# A nanobody interface with pyridoxamine 5'-phosphate oxidase

The target is pyridoxamine 5'-phosphate oxidase from Streptomyces, or possibly one domain of it.

Target sequence: MTETEADPHTEPAPPRGGPERKRHVLDRLAKEHDAWVATASSDGEPCLVPLSFVWDRGTLLMCTRRTNPTALNLTPGGPAVVTLDATRDVVHIEGTAVLEEGSGLDPASADAFAAALGWDPRDRKSWVYLRVTPHTVKSWREVNELAGRELMREGNWLV

The site spans strands (including D34, V49 to S52, R65 and W127), a helical segment (A116 and L117) and loops (including W119 and R124). The binder is a 125-residue nanobody, numbered sequentially rather than by an antibody scheme.

Starting binder: DVQLVESGGGLVQPGGSLRLSCAASGFTFSSYTMGWFRQAPGKEREFIGAISESGGITYYAISERGRFTISRDNSKNTLYLQMNSLRPEDTAVYYCAATRVVLFNGKDIEVYPYWGQGTLVTVSS

Structure prediction before any mutation:
Amino acid sequence: MTETEADPHTEPAPPRGGPERKRHVLDRLAKEHDAWVATASSDGEPCLVPLSFVWDRGTLLMCTRRTNPTALNLTPGGPAVVTLDATRDVVHIEGTAVLEEGSGLDPASADAFAAALGWDPRDRKSWVYLRVTPHTVKSWREVNELAGRELMREGNWLV
Amino acid sequence: DVQLVESGGGLVQPGGSLRLSCAASGFTFSSYTMGWFRQAPGKEREFIGAISESGGITYYAISERGRFTISRDNSKNTLYLQMNSLRPEDTAVYYCAATRVVLFNGKDIEVYPYWGQGTLVTVSS
């Protein structure tokens, strides 16, 4: 069948260009505060949990209990994968994660976390911050956006 | 300012029932996970249960399964705890709490920044 009379009920929206996808990604990171975070133990055992975050100076700042597997997997720091919610509006971030003590955290970062989440753990010894610095960012909605989905490579925005 | 105010506590005989309410103000209630905790004299505050922002998911302490029911009415900014088959060991101050931090299971007391003042429930003959 030629596509002379396409069915509009099944057609995806036209693919977003790279600059538009970057704007959408940054908007979601600024406005949303929940994400799935994947880490792995030294022998490769995966851990995937939801954490609350704030987008802080180009990184994701999160917090977890020191005894949780996520924190144990990042002692010392290592790779992490972060995805926002919505598998049909994908934001997929690969990065390097490090743990930061509340006592060593820039006060502006701790203030931003507390303001966004209404919760301020910086002085609680049971909790540690984790900071994911992105090196790879991908974004797509429908299959027609698989091409061009990489928006950041090696820590640099491509757009 | 965020305020959580519990009510409905009182004296009840063993085997009886009681419904607690928690009136919330100062925040967008439907954006918060709500929890119930209790503290008996001389004991640590313990988790009873929690309910998701929409009310679609509830978690309960295993020891309370089947006797207590958590619900919320987002149109009234109110959280409820229905307690049935009450026992003397349920005697405690009951607290509601609120958080918008994503909870793995809702029992982590340290992720709740907002607390009510508590309402006393006494179960005694």
């Amino acid at each position: 069948m030629t596509e002379t009379e396409a069915d509009p009920h099944t057609e995806p929206a036209p693919p977003r260009g790279g600059p538009e996808r970057k704007r959408h990604v940054l908007d979601r990171l600024a406005k949303e505060h929940d994400a799935w975070v994947a880490t792995a133990s030294s022998d490769g055992e995966p851990c995937l949990v939801p954490l609350s975050f704030v987008w802080d100076r180009g990184t994701l700042l999160m917090c977890t209990r020191r005894t949780n597997p996520t924190a144990l997997n990042l002692t010392p720091g290592g790779p992490a994968v972060v995805t926002l919610d919505a598998t049909r509006d994908v934001v997929h971030i690969e990065g390097t994660a490090v743990l930061e003590e509340g006592s060593g955290l820039d006060p502006a970062s701790a203030d931003a976390f507390a303001a966004a989440l209404g919760w301020d753990p910086r002085d609680r010894k049971s909790w540690v911050y984790l900071r994911v610095t992105p090196h790879t960012v991908k974004s797509w909605r429908e299959v027609n956006e698989l091409a061009g989905r990489e928006l950041m490579r090696e820590g640099n925005w491509l757009v | 300012d965020v305020q959580l105010v519990e009510s409905g506590g009182g004296l009840v005989q063993p085997g009886g029932s009681l419904r607690l309410s928690c009136a919330a103000s100062g925040f967008t209630f439907s954006s918060y996970t709500m929890g119930w905790f209790r503290q008996a004299p001389g004991k640590e505050r313990e988790f009873i249960g929690a309910i998701s922002e929409s009310g679609g998911i509830t978690y309960y302490a295993i020891s309370e399964r089947g006797r207590f029911t958590i619900s919320r009415d987002n149109s009234k900014n109110t959280l409820y705890l229905q307690m049935n088959s009450l026992r003397p060991e349920d005697t405690a101050v009951y607290y509601c709490a609120a958080t918008r931090v994503v909870l793995f299971n809702g029992k982590d007391i340290e992720v709740y920044p907002y607390w009510g003042q508590g309402t006393l429930v006494t179960v005694s003959s």

Every structure and outcome here is computed, and nothing rests on measured binding. Each step makes one substitution in the running best, initially the starting binder. Substituted residues always belong to the binder.

## The CDR3 loop

Step 1. The starting binder has no reliable placement on the target, so its contacts are unknown. D108->E lengthens an acidic side chain by one carbon. Is this variant predicted to bind more strongly than the running best?

Result: No, weaker. Its placement is also uncertain, but keeping the charge appears insufficient.

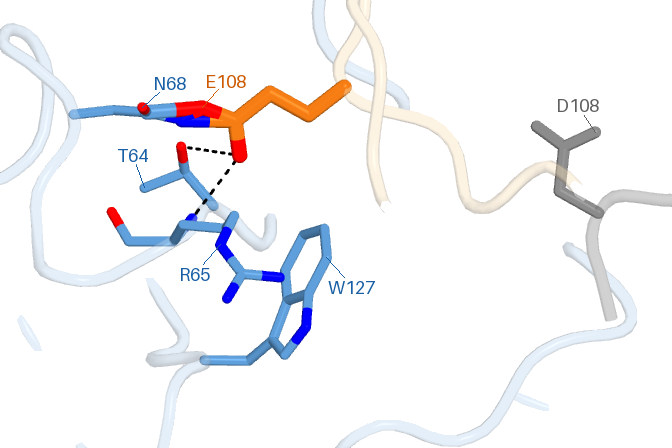
D108->E near target R65 and W127, with the old binder laid onto the new pose, the old side chain gray, the new one orange and target residues blue. In every panel, a dashed line is a polar contact in that particular model; the description keeps to bonds found in a majority of the models.

Step 2. D108->W trades the same acid for a large aromatic ring system. Would it disrupt binding?

Result: Yes, predicted binding suffers. Lost charge or added bulk could be responsible, but there is no dependable structure to distinguish them.

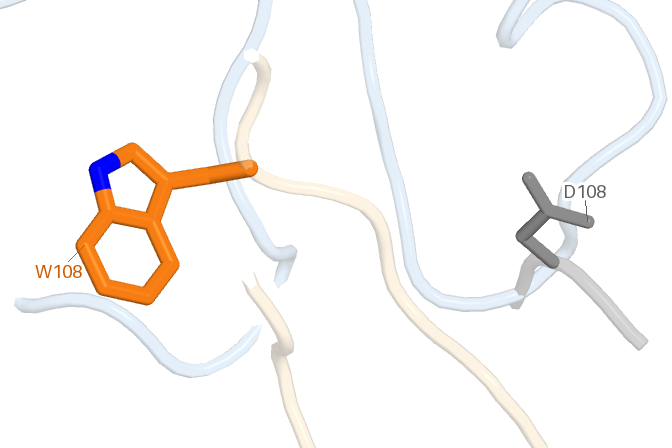
D108->W, with the old binder laid onto the new pose and no target residue near enough to draw.

Step 3. V102->W replaces a small branched side chain with the largest available. Tighter or looser binding?

Result: Looser, by prediction. The binding arrangement remains unresolved, so contacts offer no explanation.

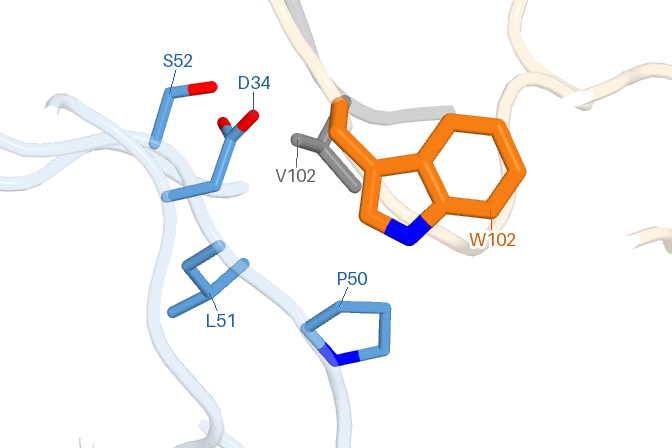
V102->W with target D34, P50, L51 and S52.

Step 4. P113->M exchanges a rigid proline for flexible methionine. Gain, loss or wash?

Result: A computed loss. Proline may usefully restrain the loop, though no trustworthy complex emerges to support that idea.

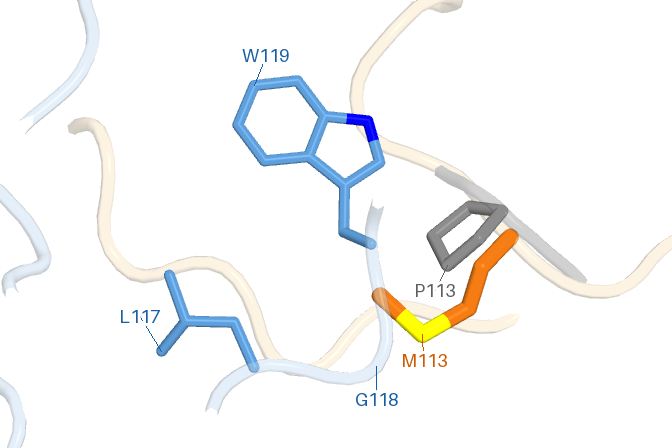
P113->M with target L117, G118 and W119.

Step 5. V111->F keeps the position hydrophobic and adds a ring. Is this a stronger binder than the running best?

Result: No, it is predicted to be weaker. Its contacts are undetermined, so a poor fit for the ring is only a guess.

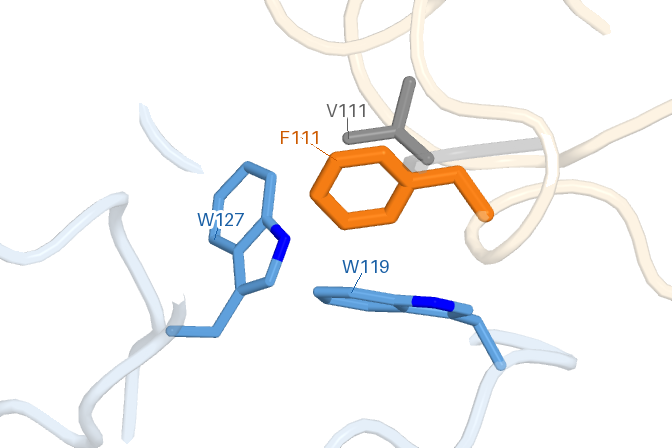
V111->F with target W119 and W127.

Step 6. R100->Y puts a neutral aromatic in place of a long, positive side chain. Would binding be disrupted?

Result: Yes, modelled binding declines. The nanobody still cannot be placed reliably, leaving the cause open.

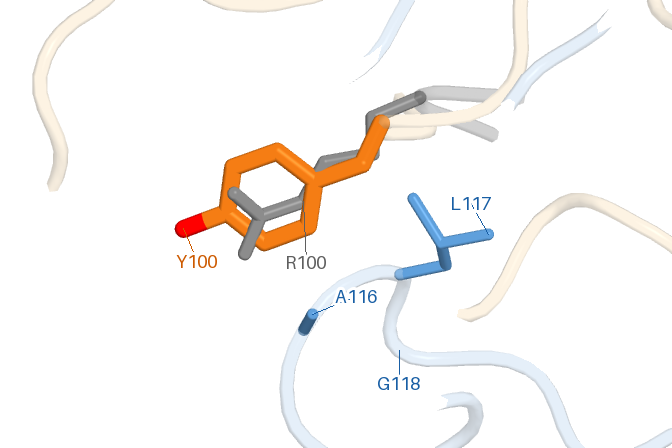
R100->Y with target A116, L117 and G118.

Step 7. E110->S shortens a side chain and removes its negative charge. Tighter or looser?

Result: Looser, in the prediction. Glutamate's reach or charge may matter, although neither design shows dependable contacts.

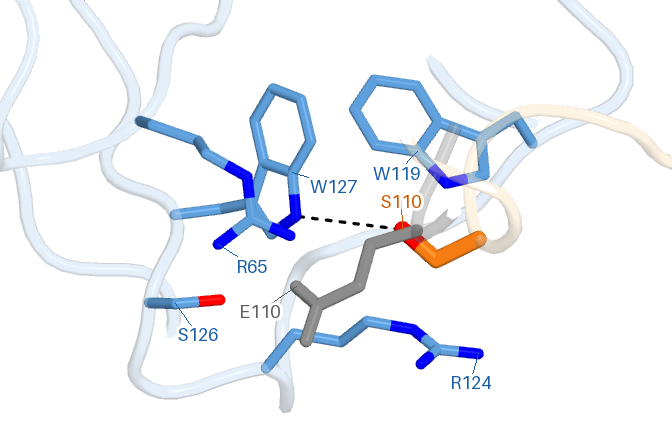
E110->S with target R65, W119, R124 and W127.

Step 8. V102->H introduces a polar ring in place of valine. Gain, loss or wash?

Result: A predicted wash. Placement stays uncertain, and nothing shows why histidine is tolerated where tryptophan is not. The starting binder remains the running best.

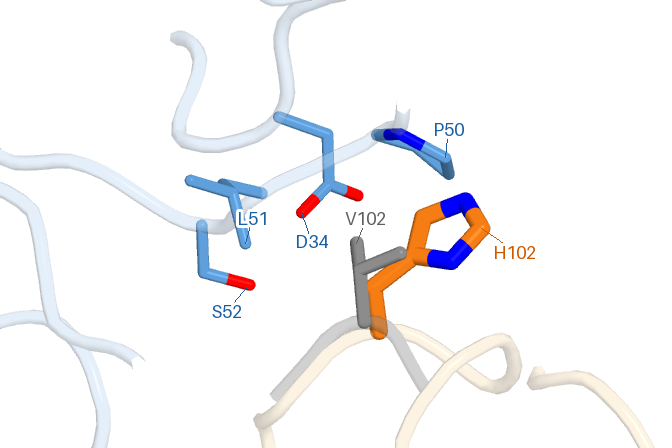
V102->H with target D34, P50, L51 and S52.

Step 9. V101->L extends a hydrophobic side chain by one carbon. Is this variant a stronger binder than the running best?

Result: Yes, it is predicted to be stronger, and L101 is carried forward. The nanobody now takes a credible position, with L101 resting against target L117 and W119. Leucine probably reaches this nonpolar patch better than valine does.

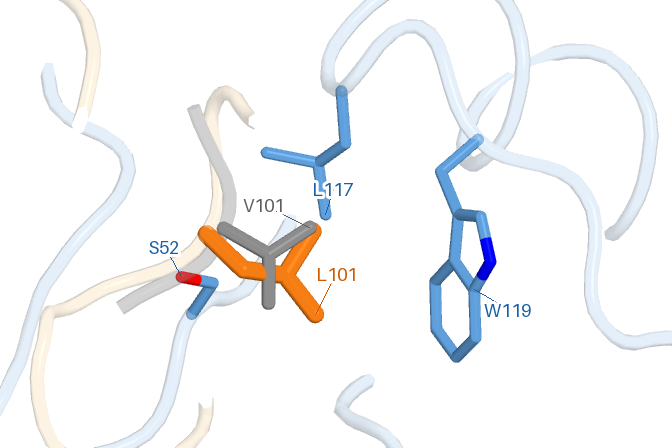
V101->L with target S52, L117 and W119.

## Aromatic and charged side chains in CDR3

Step 10. Binder F104 lies against target V49 and P50. Would F104->P disrupt binding?

Result: Yes, predicted binding is disrupted, and the placement becomes doubtful again. Proline offers less nonpolar surface and restricts the backbone, either of which could spoil the fit against this strand.

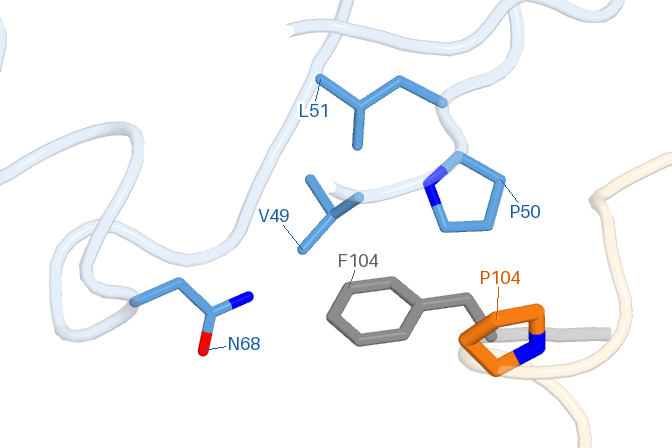
F104->P with target V49, P50, L51 and N68.

Step 11. Binder D108 forms a salt bridge with target R65 and touches target W127. Tighter or looser binding after D108->Q?

Result: Much looser, as computed, with no reliable arrangement left. A neutral amide cannot keep the salt bridge. Since glutamate also loses in the starting binder, aspartate's short length probably matters along with its charge.

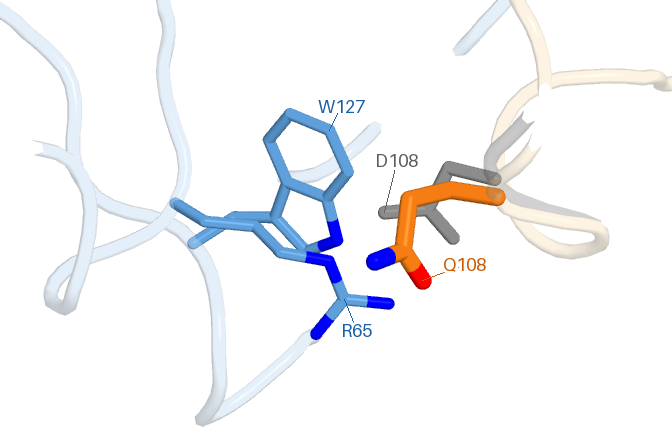
D108->Q near target R65 and W127, with the variant laid onto the earlier design's pose.

Step 12. With L101 present, binder R100 leans on target L117. Is R100->Y a gain, loss or wash in this setting?

Result: A predicted loss, as in step 6, and the contacts can no longer be assigned. Arginine's flexible chain may follow the target helix in a way that a rigid ring cannot.

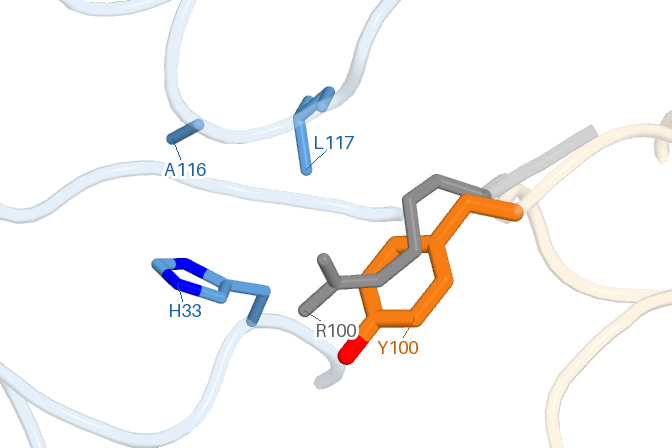
R100->Y with target H33, A116 and L117.

## CDR2 and target D34

Step 13. Binder E53 sits near target D34, bringing negative charges together. Is the E53->H variant a stronger binder than the running best?

Result: No, the prediction is about equivalent, and E53 stays. Histidine, mostly uncharged at neutral pH, makes no persistent target contact. Simply removing the repulsion seems to achieve little.

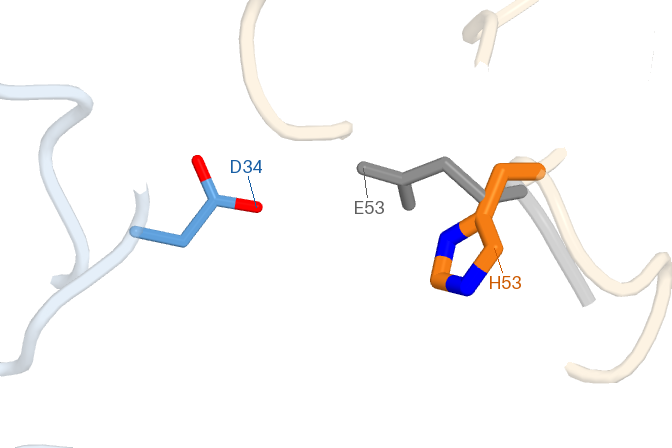
E53->H with target D34.

Step 14. E53->K reverses the charge of that same glutamate facing target D34. Would it disrupt binding?

Result: No, it enhances predicted binding, and K53 joins L101 in the running best. Lysine forms a salt bridge with target D34. The comparison with histidine suggests that the benefit comes from adding an attraction.

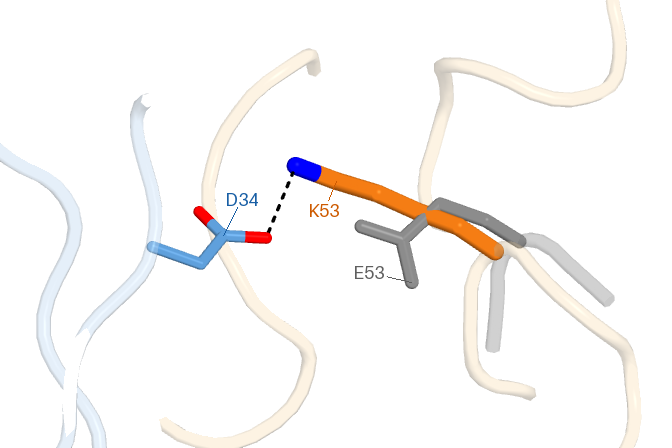
E53->K with target D34.

## CDR3 and the target's strands

Step 15. Binder V102 nestles against target D34, P50 and L51, with a backbone hydrogen bond to target S52. Tighter or looser after V102->M?

Result: Far looser, by prediction, and the complex loses its defined arrangement. Compact, beta-branched valine may suit both the space and the backbone shape needed here. Tryptophan's loss agrees, but histidine's even result in the poorly placed starting binder cautions against a simple size rule.

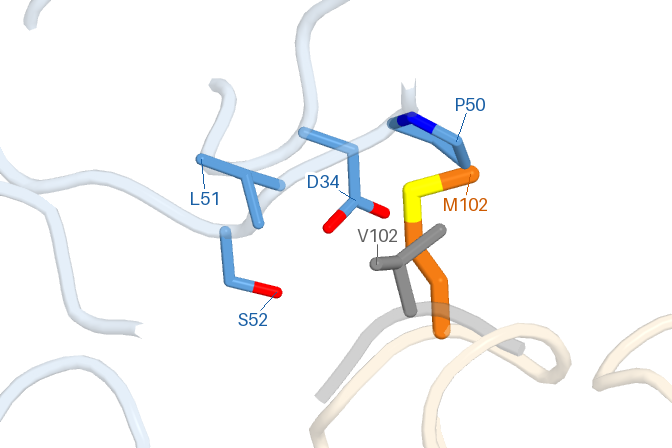
V102->M with target D34, P50, L51 and S52.

Step 16. Binder D108 still pairs with target R65 and rests against target W127. Is D108->Y a gain, loss or wash?

Result: A large computed loss, with no credible placement. Tyrosine gives up the salt bridge, and its ring apparently cannot compensate. All the replacements tried here point toward a short acid.

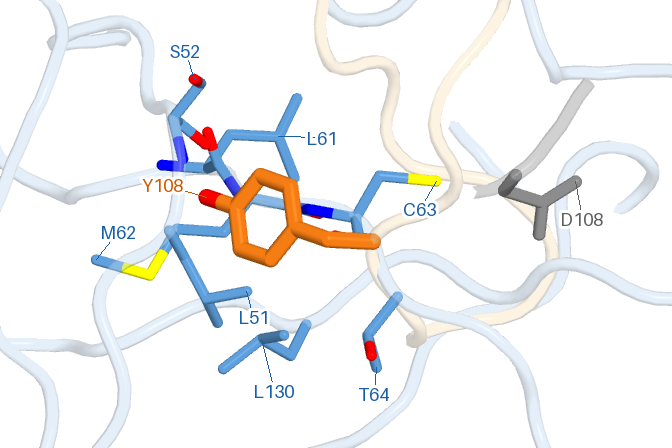
D108->Y near target L51, S52, L61 and C63, with the variant laid onto the earlier design's pose.

Step 17. Binder N105 only grazes target W127. N105->L swaps its amide for a hydrocarbon of similar size. Is this variant a stronger binder than the running best?

Result: Yes, it is predicted to be far stronger, and L105 is kept. Leucine settles against target L51 and W127. It probably buries nonpolar surface that polar asparagine covers poorly.

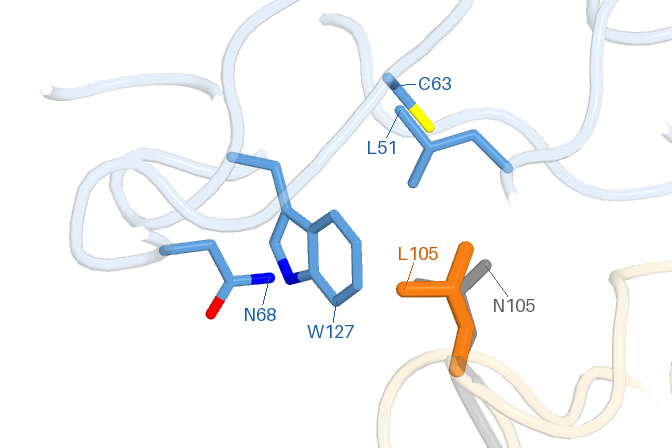
N105->L with target L51, C63, N68 and W127.

## The whole interface

The overall best is V101->L + E53->K + N105->L. Its predicted binding is far better than the starting binder's, and its modelled interface carries moderate confidence.

Final binder: DVQLVESGGGLVQPGGSLRLSCAASGFTFSSYTMGWFRQAPGKEREFIGAISKSGGITYYAISERGRFTISRDNSKNTLYLQMNSLRPEDTAVYYCAATRLVLFLGKDIEVYPYWGQGTLVTVSS

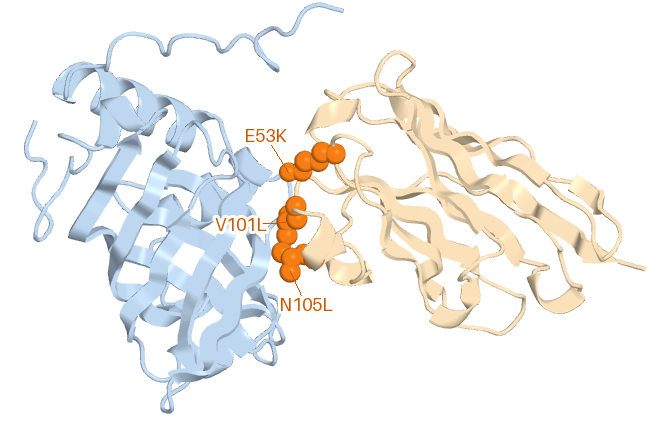
The final complex, with the target pale blue, the binder pale orange and side chains that differ from the start as orange spheres.

The predictions favor an interface carried mainly by CDR3, with closely fitted hydrophobic side chains. Leucine suits binder position 101, which in the final model touches target S52 and W119, and position 105, against target L51 and W127. Valine suits position 102 beside target P50 and L51, and position 111 against target W119 and W127. Phenylalanine at 104 covers target V49 and P50.

Around those contacts, the predictions favor complementary polar groups. Binder K53 pairs with target D34, and binder D108 with target R65. Binder E110 forms salt bridges with target R65 and R124 and hydrogen bonds with target W119 and W127, which may explain why serine fares worse. Binder R100 lies against target L117 and hydrogen bonds to the backbone of target A116.

The predictions argue against removing the acids at binder positions 108 and 110, lengthening D108, or placing methionine at 102 or 113 or proline at 104. They also discourage adding bulk indiscriminately: the large aromatics tried at 100, 102, 108 and 111 all lose, while modestly sized leucines facing nonpolar target surface gain.